User: Which surface does this nanobody cover on its target, a LuxR family transcriptional regulator from Xanthomonadaceae?

Target: MPPLRIALVDDHPIVRSGFRQLLEMEPGWTVTAEIGSARELGAWMLGGACDVMVMDLTLPDGDGLVLIRHVLAQRPGLAVVVLSMHDGMLFVQDALSAGARGYVTKRAAPDELVDAIRAVSAGEVYLGTDVRTQGNDGEQGGQEHLLPELTLREAQVFLLLARGHSVARVAATIGISNKTAYAHRANIYQKLQLRSDFQLHELALKRGLVS

Starting nanobody: QVQLQESGGGLVQAGGSLRLSCAASGRTFSIDIMGWYRQAPGKEREFVATIDRDGSTLYADSVKGRFTISRDNAKNTVYLQMNSLKPEDTAVYYCAAIVYEGDSEDYFWEGWLHYWGQGTQVTVSS

Predicted starting complex, target first:
Amino acid sequence: MPPLRIALVDDHPIVRSGFRQLLEMEPGWTVTAEIGSARELGAWMLGGACDVMVMDLTLPDGDGLVLIRHVLAQRPGLAVVVLSMHDGMLFVQDALSAGARGYVTKRAAPDELVDAIRAVSAGEVYLGTDVRTQGNDGEQGGQEHLLPELTLREAQVFLLLARGHSVARVAATIGISNKTAYAHRANIYQKLQLRSDFQLHELALKRGLVS
Amino acid sequence: QVQLQESGGGLVQAGGSLRLSCAASGRTFSIDIMGWYRQAPGKEREFVATIDRDGSTLYADSVKGRFTISRDNAKNTVYLQMNSLKPEDTAVYYCAAIVYEGDSEDYFWEGWLHYWGQGTQVTVSS
């Protein structure tokens, strides 16, 4: 099995150093890049190699959500884990809609980042416990707007479809086969009693999941 | 619009040093980042190092501590000082320039153009 290659994108050198040390304790894992800006990320993407990208949403010269979309347009199926100071469900929805597979708060990352990377490398979606607990426990408005009828992967597929992506584009973005993506859409339709992508978009608008 | 010319490649013994140069010409005022990339036979292109206008640098982990990128803005030239060379450093080295042509707000990536030199061979013998 080839080693797991990880890129860290964060503008805080001390934070990057700490996570590099944590991640490189895992056998077969190597941090191949430490990137501190959107401009450096763009240059690195021309020939840099990674299997997982860990990305802070806040960079000095770019919006991390926009950057996730651009990275995944160039490298469909790359596993992206968001690290963020924010534990709010709107940030999670935005990250999932951009195509990220993981979301972990920086507070939880010492305990959870390894597990998140392992999960997203296996094709799963990982949400940190701070985020899932807040979403599951509360009437915090945003969480009843996330799709409790759906699995986490189905919710990610729903959000991408609602933003107008084709099934093929969704499959490429999150690194699954077209067949699997169509199966997720069928399950979403059944669980939400939808008959078309138009109704899916109308539901997303009604629930405040898209603009 | 931007032309890049590499020089300084060659054959060197393991443990030796080389200095690569890349001179930019054309619309050089628009160049934001210059950098070096390399490709060994049968391998994908590998990121080596970049430097922006302000002198901020980024290095591949495999070359940290051995390679130094620098930039002479007056000459529109970027340099790669390669010390402690290893046989694994053997590759064609390419200079690249990234030009920002997009809106200053939210579209950095949509406006970025990439220009490449022709490459210079570096061979490190044991």

Model: It mainly covers the target helix carrying Arg39, Ala43 and Leu46, a neighbouring helix carrying His70, and nearby loops. Numbering runs sequentially along each chain, not by an antibody scheme. All structures and outcomes here are computed predictions about the interface, not measurements.

User: What does Leu58→Val do in CDR2?

Model: The binder's Leu58 rests against target Ile35 and Glu40. Shortening it leaves predicted binding about the same, so the starting design remains the incumbent, the best so far. Val58 has no steady contact and the pose shifts: binder Tyr100 reaches target Arg39 and Gly42, while binder Asp32 loses its salt bridge to Arg39. The gains and losses may cancel.

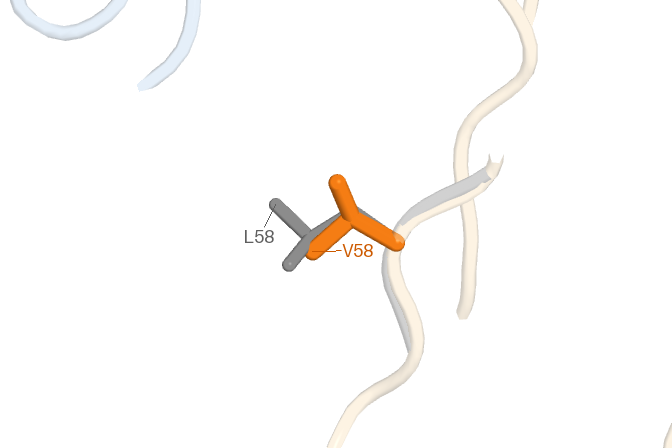
Leu58→Val is shown with the old binder laid onto the new pose, the old side chain gray and the new orange; target residues, blue in close-ups, are too distant to appear. Here and below, any dashes link polar atoms that lie close in one sampled model; the text follows the consensus of the predictions, so the two can differ.

User: And Asp52→Tyr, in the same loop?

Model: Asp52 forms a salt bridge with target Arg39. This substitution is predicted to weaken binding greatly. The variant cannot be placed reliably on the target, so the cause is uncertain, but a bulky ring may fit poorly where a small acid sat.

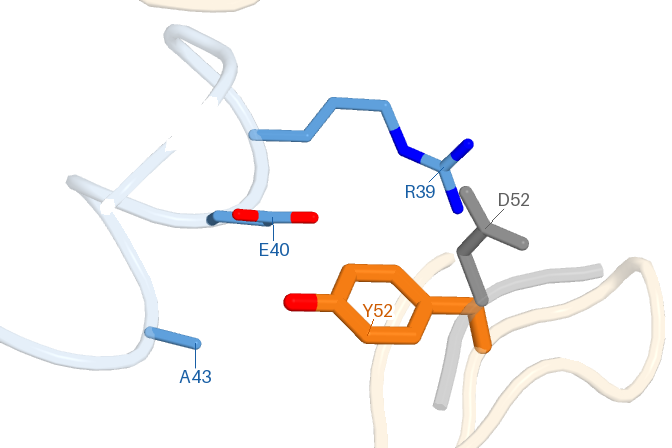
Asp52→Tyr is shown with target Arg39, Glu40 and Ala43.

User: What about Phe108→Asp in CDR3?

Model: Phe108 only grazes the target's Asp61. The variant comes out far ahead in the prediction and becomes the incumbent. Asp108 itself just brushes target His70, but binder Asp106 now meets target Gly62, and binder Tyr107 meets target Arg39. Binder Leu58 loses its packing and Lys64 its salt bridge. Replacing a little-used hydrophobic ring with a water-friendly side chain probably lets the loop settle differently.

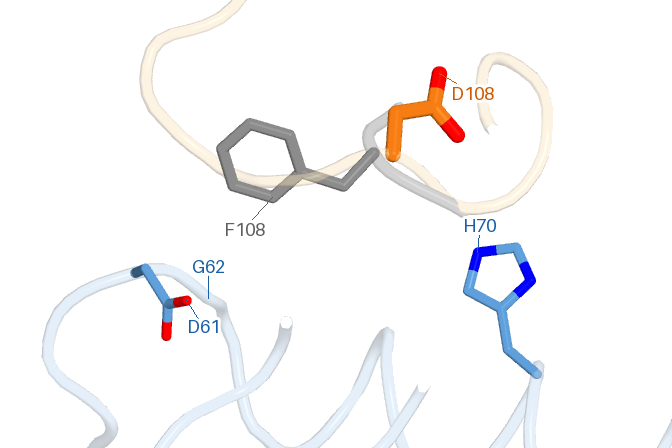
Phe108→Asp is shown with target Asp61, Gly62 and His70.

User: How does Trp109→Phe fare next door?

Model: Trp109 spans both target helices, touching Leu41, Gly42, Met45, Leu67, His70, Val71 and Gln74. Phenylalanine falls far behind in the prediction. It lies against target Val66, Leu67 and His70, with a backbone hydrogen bond to His70, but loses the helix carrying Gly42. The new contacts of binder Asp106 and Tyr107 also disappear, suggesting that this ring seats the loop less favorably.

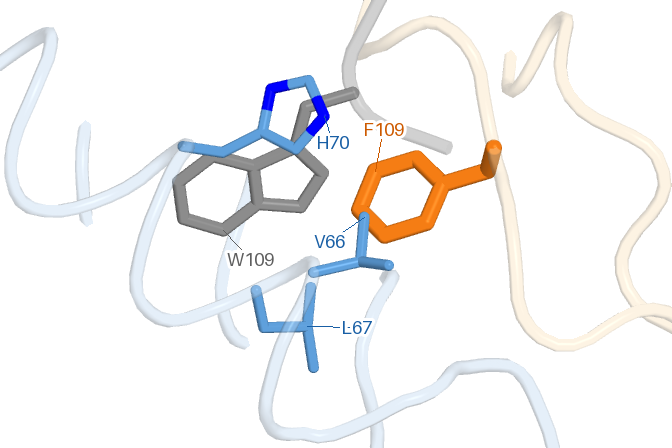
Trp109→Phe is shown with target Val66, Leu67 and His70, the old binder laid onto the new pose.

User: What happens with Tyr107→Ala?

Model: Tyr107 leans on target Arg39 and Asp61, and its backbone hydrogen-bonds to that of Asp61. Predicted binding weakens sharply, and no dependable pose emerges. Alanine could in principle keep the backbone bond, so the missing ring is the likelier cause.

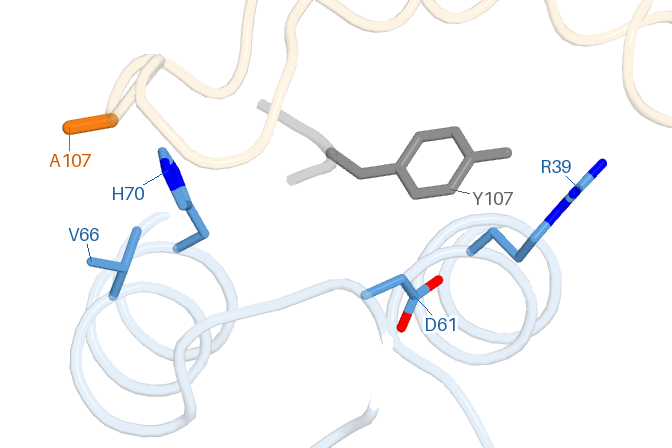
Tyr107→Ala is shown with target Arg39, Asp61, Val66 and His70, the variant laid onto the earlier design's pose.

User: In CDR1, what does Ile33→Val do?

Model: Ile33 sits against target Arg39 and Ala43. The variant comes out behind in the prediction. Valine touches the same residues, perhaps less snugly with one carbon fewer. Contacts also move elsewhere: binder Tyr107 trades target Arg39 for Val66, and binder Asp54 pairs with Arg39.

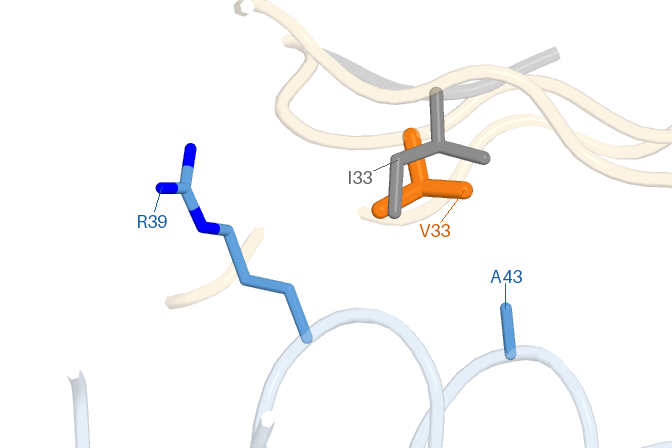
Ile33→Val is shown with target Arg39 and Ala43.

User: And Ile33→Asp?

Model: This puts an acid in place of the same contact with target Arg39 and Ala43. It is predicted to weaken binding severely, leaving no trustworthy pose. Despite the arginine's positive charge, this spot probably needs a nonpolar group against the alanine and the arginine's hydrocarbon stem.

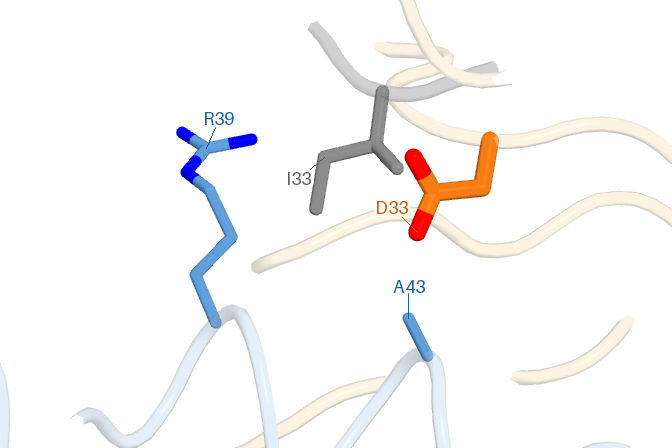
Ile33→Asp is shown with target Arg39 and Ala43.

User: Back in CDR3, what about Trp112→Gln?

Model: In the incumbent, Trp112 lies against target Arg39 and Gly42. Glutamine is predicted to strengthen binding, and it is carried forward with Asp108. It makes only light contact with target Gly42 and Ala43, while binder Tyr107 gains target Ala38. Removing the large ring may let the tyrosine settle closer to the helix.

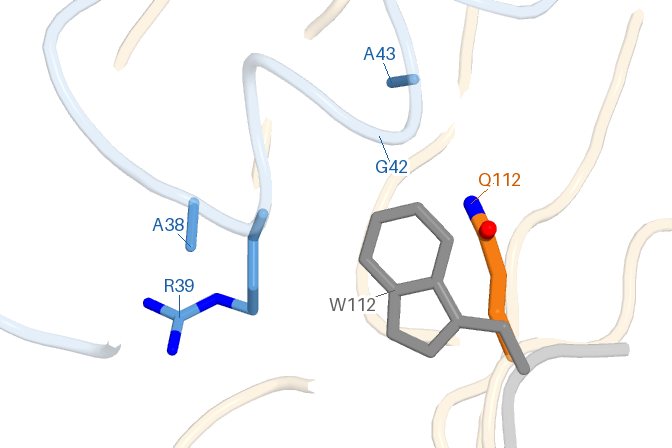
Trp112→Gln is shown with target Ala38, Arg39, Gly42 and Ala43.

User: How does Thr50→Phe in CDR2 compare?

Model: Thr50 only skims target Ala43. The variant comes out behind the new incumbent in the prediction, although the ring reaches target Glu40 and Ala43. It may crowd the helix or shield the glutamate from water.

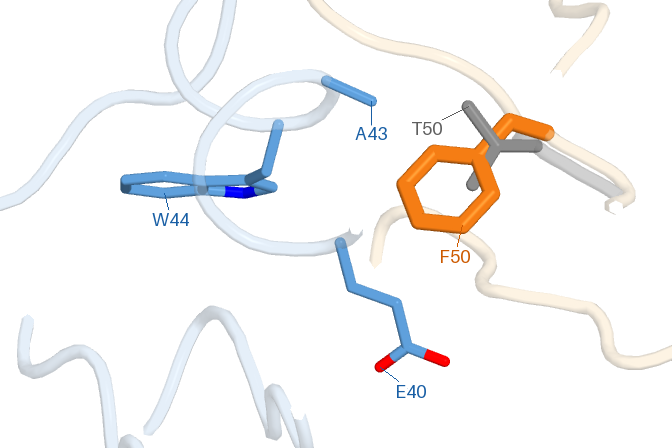
Thr50→Phe is shown with target Glu40, Ala43 and Trp44.

User: What does Ile33→Leu change?

Model: Ile33 still touches target Arg39 and Ala43. The prediction is about level, so isoleucine stays. Leucine keeps only Arg39, while binder Phe47 picks up Ala43. A nonpolar side chain of this size seems sufficient, with either branching pattern.

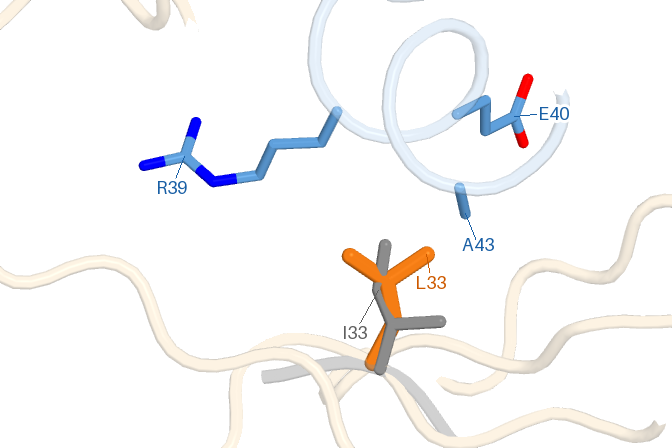
Ile33→Leu is shown with target Arg39, Glu40 and Ala43.

User: And Thr50→Trp?

Model: The starting point is again threonine's faint contact with target Ala43. Tryptophan is predicted to weaken binding greatly. Like phenylalanine, it presses on target Glu40 and Ala43, and the larger penalty for the larger ring suggests limited room.

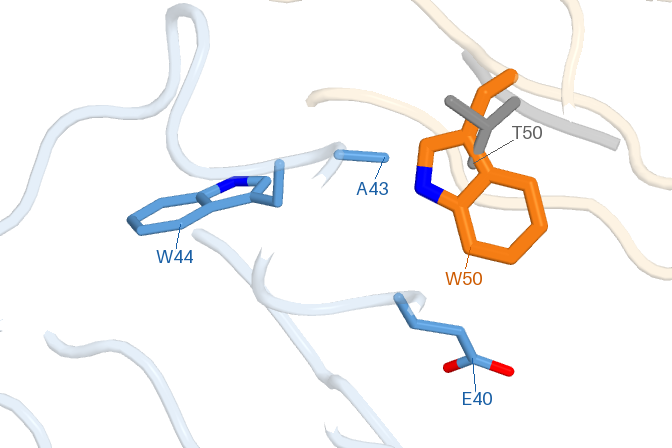
Thr50→Trp is shown with target Glu40, Ala43 and Trp44.

User: What happens with Trp109→Leu?

Model: Trp109 now touches target Gly42, Met45, His70, Val71 and Gln74. Leucine comes out ahead in the prediction, joining Asp108 and Gln112 in the incumbent. It keeps target Gly42, His70 and Val71 and adds a backbone hydrogen bond to His70. Binder Asp108 closes on that histidine, and binder Gln112 hydrogen-bonds to the backbone of target Gly42. Leucine may let the loop draw nearer while still bridging both helices. Phenylalanine does not bridge them, though that variant also still carries Trp112.

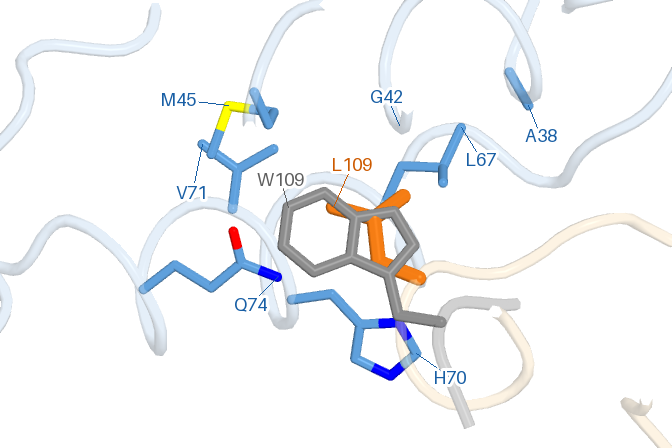
Trp109→Leu is shown with target residues including Gly42, Met45, His70 and Val71.

User: What about Asp52→Glu?

Model: In this incumbent, Asp52 has no lasting contact with the target. Predicted binding hardly moves, and aspartate stays. Glutamate reaches target Arg39 but also nears the like charge of Glu40, and binder Asp32 loses its salt bridge, so any gain is plausibly offset.

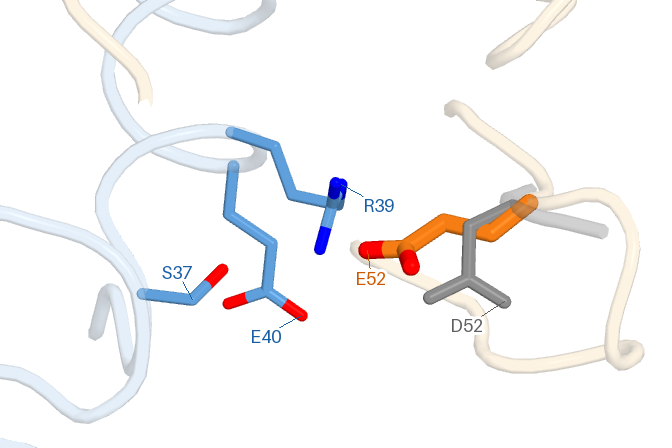
Asp52→Glu is shown with target Ser37, Arg39 and Glu40.

User: And Ser56→Lys, also in CDR2?

Model: Ser56 likewise has no consistent partner here. The variant roughly ties in the prediction and is not kept. Lysine forms a salt bridge with target Glu40, but such a pair may only repay the cost of shedding water and fixing a flexible side chain.

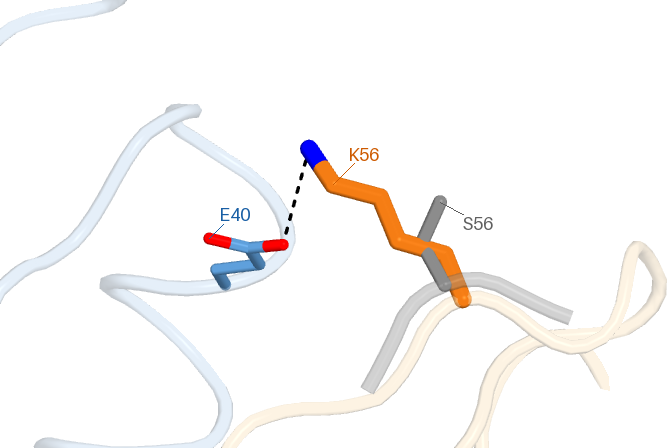
Ser56→Lys is shown with target Glu40.

User: How does Asp32→Ile fare in CDR1?

Model: Asp32 holds a salt bridge to target Arg39. The substitution makes little predicted difference, so the incumbent stands. Isoleucine scarcely reaches the arginine, but binder Asp52 and Asp54 now pair with it, which probably compensates.

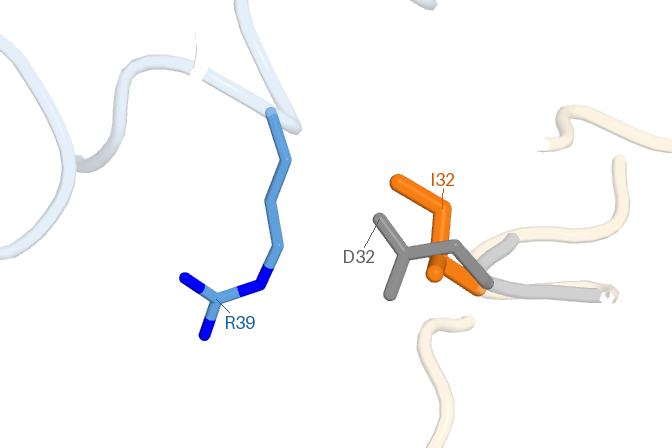
Asp32→Ile is shown with target Arg39.

User: What does Asp106→Leu do in CDR3?

Model: Asp106 rests on target Gly62. Modelled binding is essentially unchanged, and aspartate is retained. Leucine touches target Asp61 as well as Gly62, and binder Asp52 pairs with target Arg39. The contacts do not explain why these additions bring no benefit.

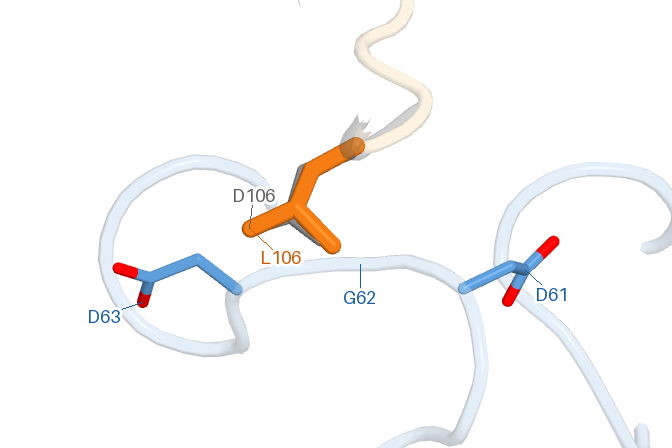
Asp106→Leu is shown with target Asp61, Gly62 and Asp63.

User: And Leu109→Val?

Model: Leu109 contacts target Gly42, His70 and Val71, with its backbone hydrogen bond to His70. Valine is predicted to weaken binding. It retains only the packing against His70, while binder Asp108 and Glu110 lose that histidine and binder Gln112 loses its hydrogen bond. Valine seems too short to bridge the helices and hold its neighbours in place.

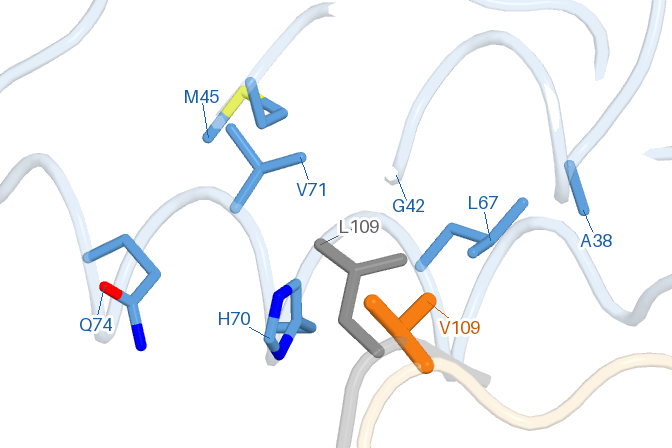
Leu109→Val is shown with target residues including Gly42, His70 and Val71.

User: Which design is best overall?

Model: The one combining Phe108→Asp, Trp109→Leu and Trp112→Gln. It comes out far ahead of the start in the prediction, with a confidently modelled interface.

Its sequence: QVQLQESGGGLVQAGGSLRLSCAASGRTFSIDIMGWYRQAPGKEREFVATIDRDGSTLYADSVKGRFTISRDNAKNTVYLQMNSLKPEDTAVYYCAAIVYEGDSEDYDLEGQLHYWGQGTQVTVSS

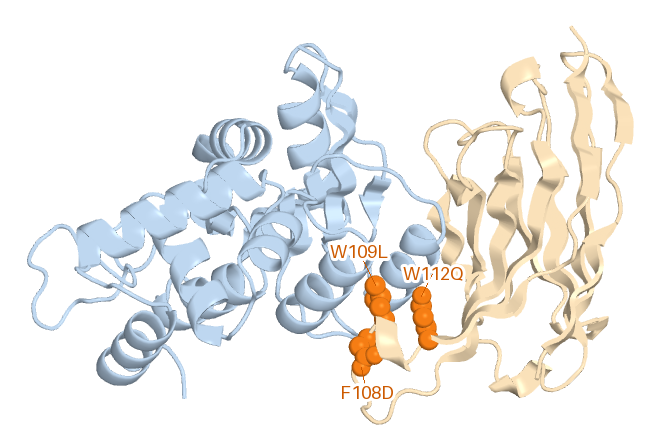
The whole final complex is shown with the target pale blue, the binder pale orange and the side chains that differ from the start as orange spheres.

User: So what does this target want from a binder?

Model: The predictions favor a CDR3 that fits closely against both helices. That means a ring at binder position 107, where tyrosine meets target Ala38, Arg39 and Asp61, and leucine at binder position 109, bridging target Gly42 to His70 and Val71. At binder positions 108 and 112, the smaller, polar aspartate and glutamine are preferred to the original aromatics. In CDR1, position 33 suits isoleucine or leucine.

The binder's Tyr37, Arg45, Ile98, His114 and Trp116 gather around target Leu46, and its Phe47 meets target Trp44 and Gly47, though no variant tests these positions. The substitutions at binder positions 32, 56, 58 and 106 change predicted binding little, even when they add a salt bridge.

In the binder, the predictions argue against bulky rings at 50 and 52, aspartate or valine at 33, alanine at 107, and phenylalanine or valine at 109.